Scientist: The target is a THAP-type domain-containing protein from Nitrospirota, possibly just one domain of it: MHDLTCLIKGCQARVYAPAGTHSICREHFLNFLTWRRRKGPQMFLKYAGMTMEERDPFVAEWANTIRVEEVPTAAVPKS

The starting binder is an antibody Fv: VH: QVKLVESGGGVVQPGRSLRLSCEASGFTSDDDHDHWVRQAPGKGLEWVAVIADSPSVKYYADSVKGRFTISRDNSKNTVFMQMDSLRAEDTAVYYCHRVSGRNSYILDYWGQGTLVTVSS VL: DIQMTQSPSTLSASVGDRVTITCRASQSVVEWLAWYQQKAGKAPKLLIYKASTLQSGVPSRFSGSGSETDFTLTISSLQPDDVATYYCQQLFDPPFTFGQGTKVEIK

Folding the sequences together gives this model.
């Protein structure tokens, strides 16, 4: 059972860890950890105790800061 | 208007245990994080432990890991620190420190401290 | 662990002098640094949060600046009531370590 994909659009790396109700690869996991620490102790401590659903808004906020290099057009069709 | 009062300090021999309490009066919030900070006589401040708003989230200084346990009752009115296997170097005034608030504005509250003396 | 180094250890100045205390972190703490004042026999009191945010009720002669690894607490005009020991604390990564303190005295 290896069906989950990294939340970050365009990322093809293997899933490593949950991020809220989603999944992310190892490199994005470390990036997100760094992002949470940079937001300060109140948020860092609060997030650690949240449910998956409670975490989703923070995951979304972080994900919106990520720019993944454009992959070849065959791999990422435009709708 | 939060007031913190520590208790449970005293004189004990090495290897013994003490349980510190910190009683809070006044308003509590959803974003209260509680710390223990200690100060050995004539020395600077040393951070010891934190318990977050969610009580399962805890961190400790390396010097106390495995020996000290921070906890808090369900009402958030009392913070505890169970101190086991006490050593002479644990001798200090122990302060409880509540940090409330979010983002760019916080409120901090300190107790008066309780003295723990560990000597043979 | 992140080490916090304060300078100077002791500072003696006259009433009205501008006083500057520095705090250096062994690695970046971004802006997550607090300054505390502690008078003899008393609990510490928070002066500055998030490097530069002055707490309510703290006199405006106190200010904080800096980011990443280098931080400064400034008292624009030293007053007798400011005789105390001052500590920085990083709040970026637990353990949330303090600096060793700076004792401020009046000449």
């Amino acid at each position: 059972m290896h069906d989950l994909t990294c939340l970050i659009k365009g990322c093809q790396a293997r899933v490593y860890a949950p991020a809220g109700t989603h999944s992310i690869c190892r490199e994005h996991f470390l990036n997100f950890l760094t992002w949470r620490r940079r937001k300060g102790p109140q948020m860092f401590l609060k997030y650690a105790g949240m449910t998956m659903e409670e975490r989703d808004p923070f995951v979304a906020e972080w994900a919106n800061t990520i720019r993944v290099e454009e992959v070849p057009t065959a791999a990422v069709p435009k709708s | 208007q939060v007031k913190l009062v520590e208790s449970g300090g005293g004189v004990v021999q090495p290897g013994r245990s003490l349980r510190l309490s910190c009683e809070a009066s006044g308003f509590t919030s959803d974003d209260d994080h509680d710390h223990w900070v200690r100060q050995a006589p004539g020395k600077g401040l040393e951070w010891v432990a934190v318990i977050a708003d969610s009580p399962s989230v805890k961190y400790y200084a390396d010097s106390v890991k495995g020996r000290f346990t921070i906890s808090r009752d369900n009402s958030k009115n009392t913070v505890f620190m169970q101190m086991d296997s006490l050593r002479a170097e644990d001798t200090a005034v122990y302060y409880c420190h509540r940090v409330s608030g979010r983002n760019s504005y916080i409120l901090d509250y300190w107790g008066q401290g309780t003295l723990v003396t560990v000597s043979s | 662990d992140i080490q916090m180094t304060q300078s100077p250890s002791t500072l003696s100045a006259s009433v009205g002098d501008r006083v500057t205390i520095t705090c250096r972190a062994s690695q970046s703490v971004v802006e997550w640094l607090a300054w505390y004042q502690q008078k003899a026999g008393k609990a510490p009191k928070l002066l500055i949060y998030k490097a530069s945010t002055l707490q309510s009720g703290v006199p405006s002669r106190f200010s904080g600046s800096g980011s990443e690894t280098d931080f400064t607490l400034t008292i624009s005009s030293l007053q007798p009531d400011d005789v105390a020991t001052y500590y920085c604390q990083q709040l970026f990564d637990p353990p949330f370590t303090f600096g060793q303190g700076t004792k401020v005295e009046i000449k």

How does it sit on the target?

Colleague: Every structure and binding outcome here is a computational estimate, and none has been measured. H: and L: mark the binder's heavy and light chains, and target residues have no prefix. Numbering is sequential along each chain, not by an antibody scheme.

The Fv covers a mostly helical stretch from Arg37 to Gly49. At one end, L:Trp32 hydrogen-bonds to the Arg38 backbone and lies across Lys39, Gly40 and Pro41. L:Val30, L:Leu91 and L:Phe92 add packing nearby, and L:Asp93 forms a salt bridge with Arg37. Further along, H:Asp31 and H:Gly101 make backbone hydrogen bonds to Gln42, while H:Asp31 and H:Asp53 pair with Lys46. H:His33 and H:Tyr59 rest against Leu45, H:Val57 against Ala48, and H:Ser54 against Gly49.

Scientist: The first round is H:D31N+H:V57N, changing the aspartate that meets Gln42 and Lys46 and the valine on Ala48. Is this a stronger or weaker binder than the start?

Colleague: Weaker, by prediction, so the start remains the current lead. H:Asn31 only grazes Gln42 and Lys46, H:Asn57 hydrogen-bonds to the Leu45 backbone, and L:Phe96 picks up Phe44. Losing a charge pair or a nonpolar contact could be responsible, but the two mutations aren't separated here.

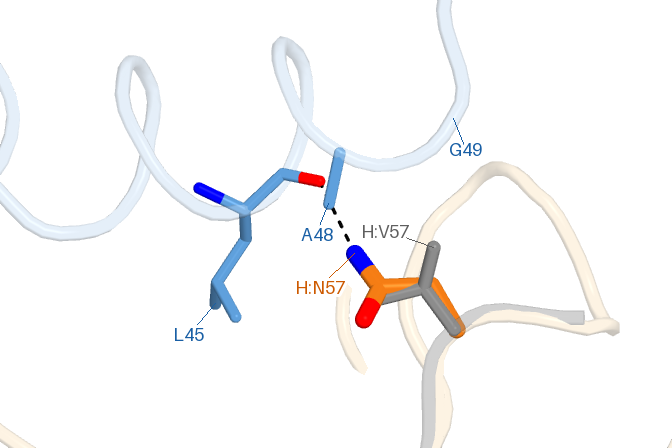
H:V57N near Leu45, Ala48 and Gly49, with the old side chain gray, the new one orange and target residues blue. In every panel, a dashed line is a polar contact in that particular model; the text goes by what most predictions agree on, which may be fewer bonds.

Scientist: H:Val50, in CDR-H2, just brushes Leu45. Is H:V50H an upgrade over the current lead?

Colleague: No, it's a large predicted downgrade, and the binder no longer has a reliable placement. With no contacts to read, I can only suggest that a bigger, more polar ring fits badly beside that leucine.

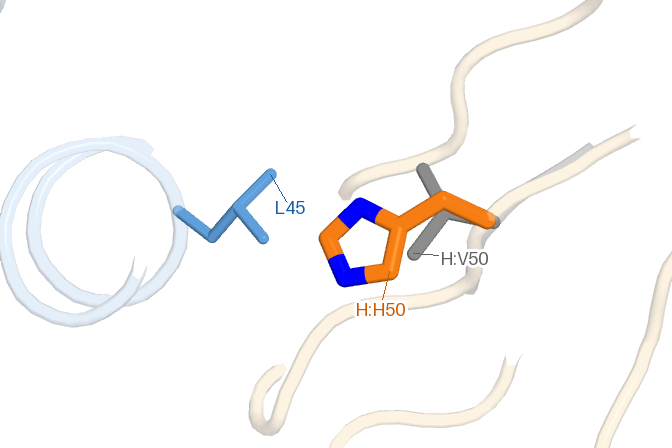
H:V50H beside Leu45, with the variant laid onto the earlier design's pose.

Scientist: H:Gly101, in CDR-H3, has that backbone hydrogen bond to Gln42. What verdict would you give H:G101L?

Colleague: Neutral; predicted binding is about flat, and glycine stays. The leucine finds no consistent partner on the target, which suggests the original hydrogen bond is dispensable.

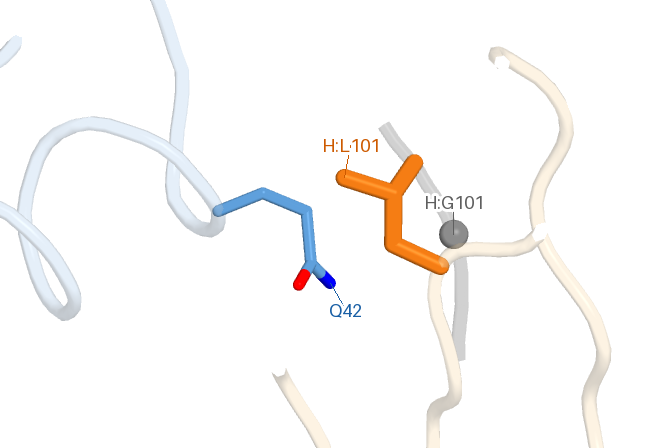
H:G101L near the target's Gln42.

Scientist: L:Trp32, in CDR-L1, bonds to the Arg38 backbone and covers Lys39 through Pro41. Should L:W32R be avoided?

Colleague: Yes, computed binding drops sharply, and no trustworthy complex emerges. Arginine gives up the broad indole face and brings positive charge toward Arg38 and Lys39, either of which could hurt.

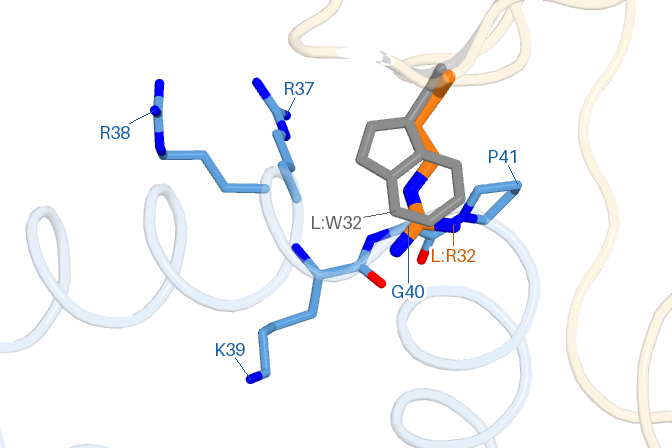
L:W32R overlaid on the earlier pose, with target residues Arg37 through Pro41.

Scientist: Back to H:Gly101 and its bond to Gln42. Does H:G101N make a stronger or weaker binder?

Colleague: Neither; it's predicted to be about on par, so it isn't kept. The asparagine does lean against Gln42, but apparently that touch brings no net benefit.

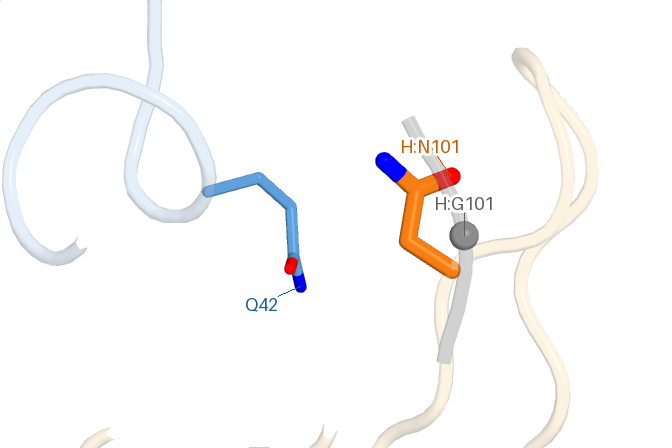
H:G101N next to Gln42 of the target.

Scientist: Is H:G101Y, at the same glycine by Gln42, an upgrade?

Colleague: Yes, it's a predicted upgrade and becomes the current lead. H:Tyr101 packs against Gln42, while H:His33 eases away from it. H:Asp31 trades its backbone bond for another hydrogen bond to Gln42 and loses its salt bridge to Lys46. A flat aromatic ring may offer the glutamine a better surface than leucine or asparagine can.

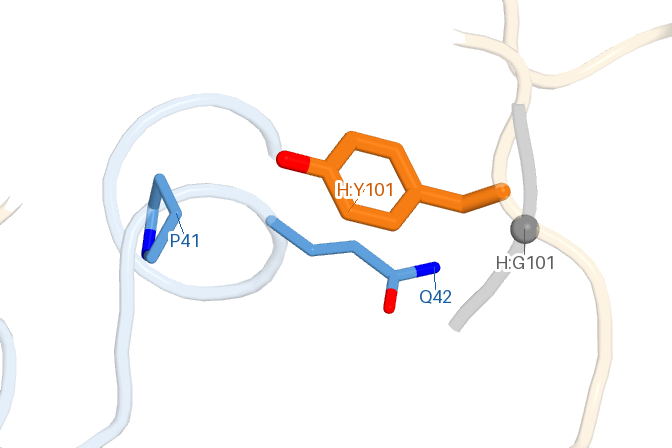
H:G101Y with the target's Pro41 and Gln42.

Scientist: So H:Asp31, in CDR-H1, now just hydrogen-bonds to Gln42. What's your verdict on H:D31P?

Colleague: Neutral; modelled binding hardly moves, and aspartate stays. Proline makes no lasting contact, while L:Phe96 comes against Leu45. Either the lost bond is worth little or the new packing offsets it.

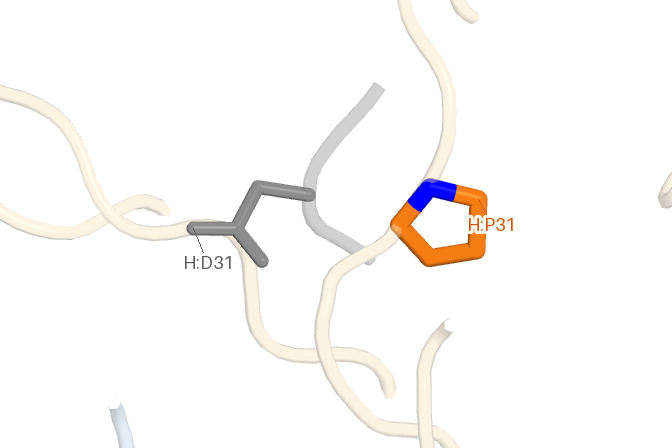
H:D31P, with the old binder laid onto the new pose and no target residue close enough to draw.

Scientist: H:Val57, in CDR-H2, rests on Ala48. Should H:V57L be avoided?

Colleague: Yes, predicted binding falls steeply, and the binder's position becomes uncertain. Leucine adds only one carbon, but it branches further from the backbone and reaches further out. The fit against this part of the helix may be too close for that.

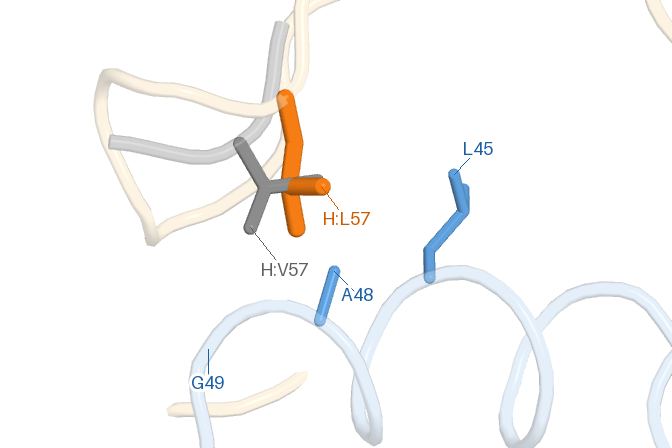
H:V57L alongside Leu45, Ala48 and Gly49.

Scientist: H:Y101Q+L:W32R replaces the ring on Gln42 and the ring spanning Arg38 to Pro41. Stronger or weaker than the current lead?

Colleague: Far weaker in the prediction, with no dependable arrangement of the complex. L:W32R is similarly damaging alone and could account for it, so this says little about glutamine at H:101.

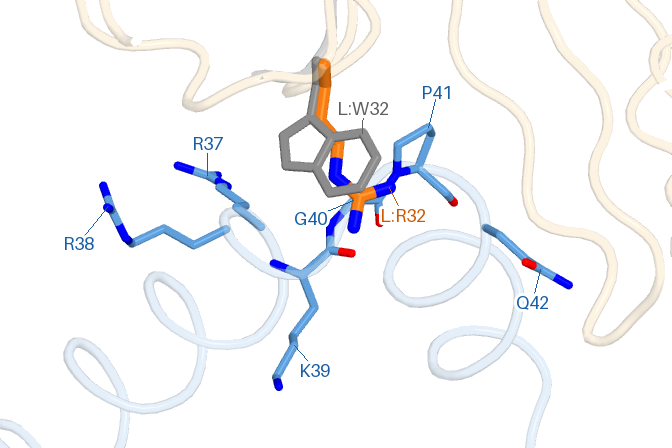
L:W32R with Arg37 through Gln42, the variant superposed on the earlier pose.

Scientist: L:Asp93, in CDR-L3, lies against Arg37 and forms a salt bridge with it. Is L:D93W an upgrade?

Colleague: No, it's a computed downgrade. Tryptophan still touches Arg37 and also reaches Phe44, but it cannot pair with the positive charge. The salt bridge seems to be worth more than the added surface.

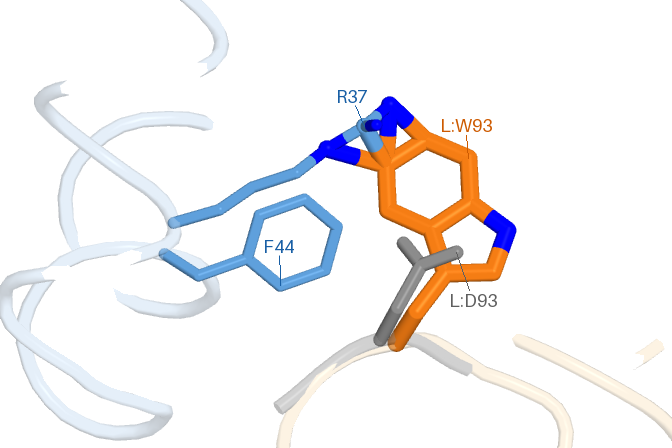
L:D93W with Arg37 and Phe44 of the target.

Scientist: In the same loop, L:Phe96 has no consistent target contact in the current lead. How would you judge L:F96Y?

Colleague: Favourably; predicted binding goes up, and this becomes the current lead. The tyrosine only skims Pro41, Phe44 and Leu45. Its hydroxyl might fill a little space, but such light contacts don't really explain the gain.

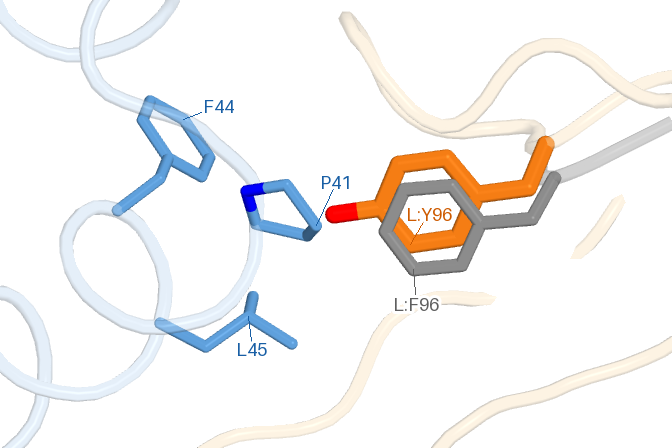
L:F96Y near Pro41, Phe44 and Leu45.

Scientist: In this lead, H:His33 touches both Gln42 and Leu45, and L:Phe92 lies against Arg37 and Arg38. Should H:H33N+L:F92Y be avoided?

Colleague: No, it boosts predicted binding, and both mutations carry forward. H:Asn33 keeps only Leu45, and L:Tyr92 keeps both arginines. Lys46 switches its salt bridge from H:Asp53 to H:Asp31, and H:Ala52 loosens from Leu45. The smaller asparagine may let the helix settle differently, and tyrosine may suit the polar surroundings of the arginines, but neither can be credited alone.

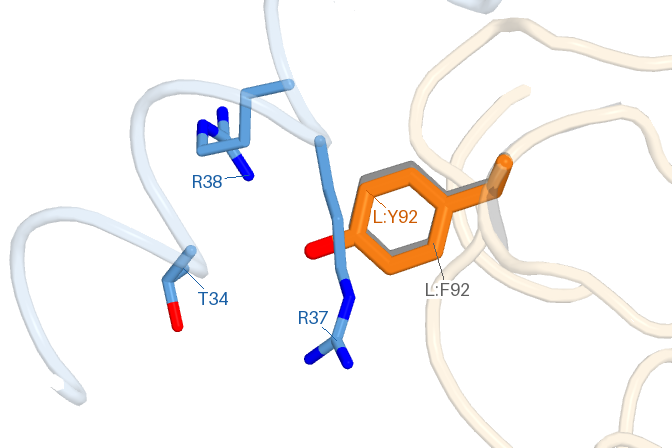
L:F92Y with the target's Thr34, Arg37 and Arg38.

Scientist: H:V57I+H:Y101I changes the valine on Ala48 and the tyrosine on Gln42. Is that variant stronger or weaker?

Colleague: Weaker, as modelled, so neither is kept. H:Ile57 touches Ala48 and Gly49, and H:Ile101 still meets Gln42, but H:Asp31 loses its hydrogen bond there. The cost could come from losing the ring, crowding H:57, or both.

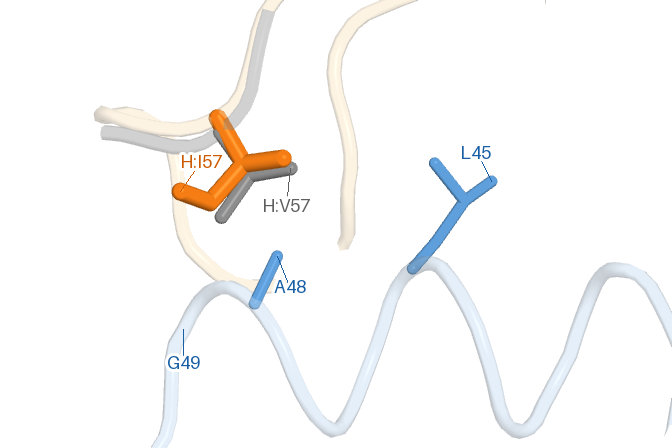
H:V57I beside Leu45, Ala48 and Gly49.

Scientist: L:Tyr96 only skims Pro41, Phe44 and Leu45. Is L:Y96G an upgrade?

Colleague: No, the prediction is a downgrade. Glycine holds no target contact. H:Asp31 now touches Lys46 without a salt bridge, and H:Ala52 closes on Leu45 again. The tyrosine may support the shape of the interface in a way that small, flexible glycine cannot.

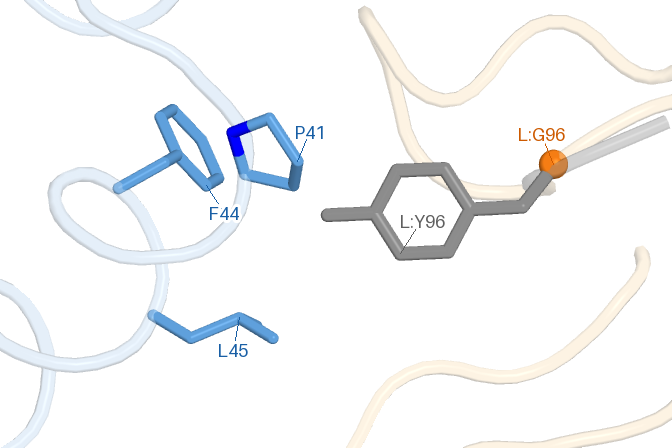
L:Y96G with Pro41, Phe44 and Leu45 drawn.

Scientist: H:Ala52 lightly brushes Leu45, and H:Val57 sits on Ala48. What verdict does H:A52E+H:V57Y get?

Colleague: Strongly unfavourable; expected binding goes well down, and the model can't place the binder reliably. A charge beside Leu45 could be costly, as could a large ring where even leucine does badly. Their shares are unknown.

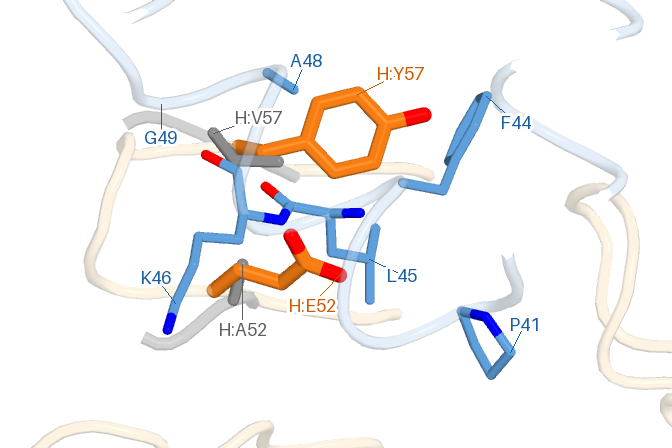
H:A52E+H:V57Y laid onto the earlier pose, with target residues including Leu45, Lys46 and Ala48.

Scientist: H:Val50 and H:Ala52 each make only glancing contact with Leu45. Should H:V50L+H:A52W be avoided?

Colleague: Yes, predicted binding drops heavily, again without a credible docked structure. Both replacements are hydrophobic, so excess bulk is the likelier problem, at either position or both. A light contact need not mean there is room to grow.

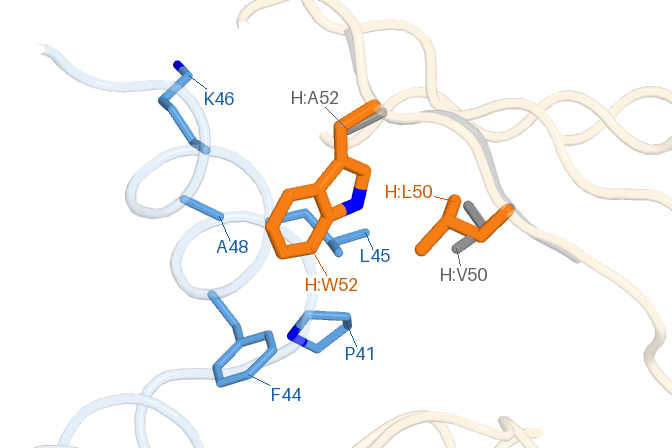
H:V50L+H:A52W overlaid on the earlier pose, near Pro41, Phe44, Leu45, Lys46 and Ala48.

Scientist: H:Asp31 hydrogen-bonds to Gln42 and pairs with Lys46. Is H:D31S stronger or weaker than the current lead?

Colleague: Neither; predicted binding is about level, and the lead stands. Serine merely grazes Gln42, so, as with proline, the aspartate's interactions appear to add little overall.

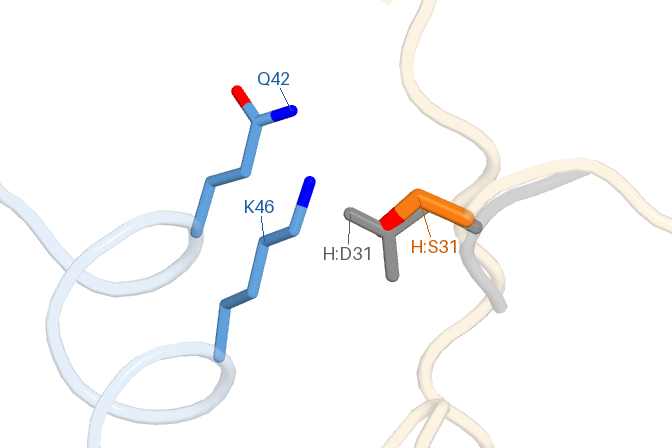
H:D31S with the target's Gln42 and Lys46.

Scientist: Which design comes out best overall?

Colleague: The one carrying H:H33N+H:G101Y+L:F92Y+L:F96Y. It is predicted to bind far better than the start, and its interface is modelled with confidence. Its sequence is: VH: QVKLVESGGGVVQPGRSLRLSCEASGFTSDDDNDHWVRQAPGKGLEWVAVIADSPSVKYYADSVKGRFTISRDNSKNTVFMQMDSLRAEDTAVYYCHRVSYRNSYILDYWGQGTLVTVSS VL: DIQMTQSPSTLSASVGDRVTITCRASQSVVEWLAWYQQKAGKAPKLLIYKASTLQSGVPSRFSGSGSETDFTLTISSLQPDDVATYYCQQLYDPPYTFGQGTKVEIK

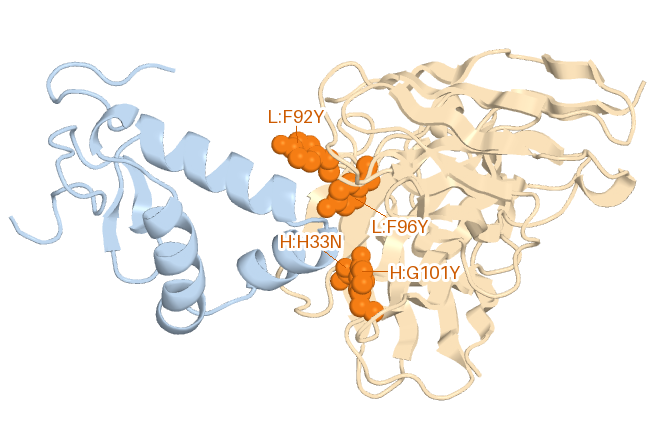
The whole final complex, with the target pale blue, the binder pale orange and side chains that differ from the start as orange spheres.

Scientist: What does this target want from a binder?

Colleague: Against Arg37 through Pro41, the predictions favour aromatic surfaces and a well-placed acid: tryptophan at L:32, a ring at L:92, and aspartate at L:93 for Arg37. L:Val30 on Arg38, L:Leu91 on Pro41 and L:Pro94 on Phe44 complete that side, though they are untested. Tyrosine is favoured at H:101, against Gln42, and at L:96, despite its light contacts. H:Asn33 and L:Tyr92 are supported only as a pair.

Around Leu45 and Ala48, where H:Tyr59 also packs, the predictions favour keeping the compact, nonpolar H:Val50, H:Ala52 and H:Val57. H:31 is more forgiving, accepting serine or proline. The things to avoid, on these predictions, are enlarging those three small CDR-H2 residues, putting arginine at L:32 beside the basic patch, trading the L:93 charge for bulk, and stripping the ring from L:96.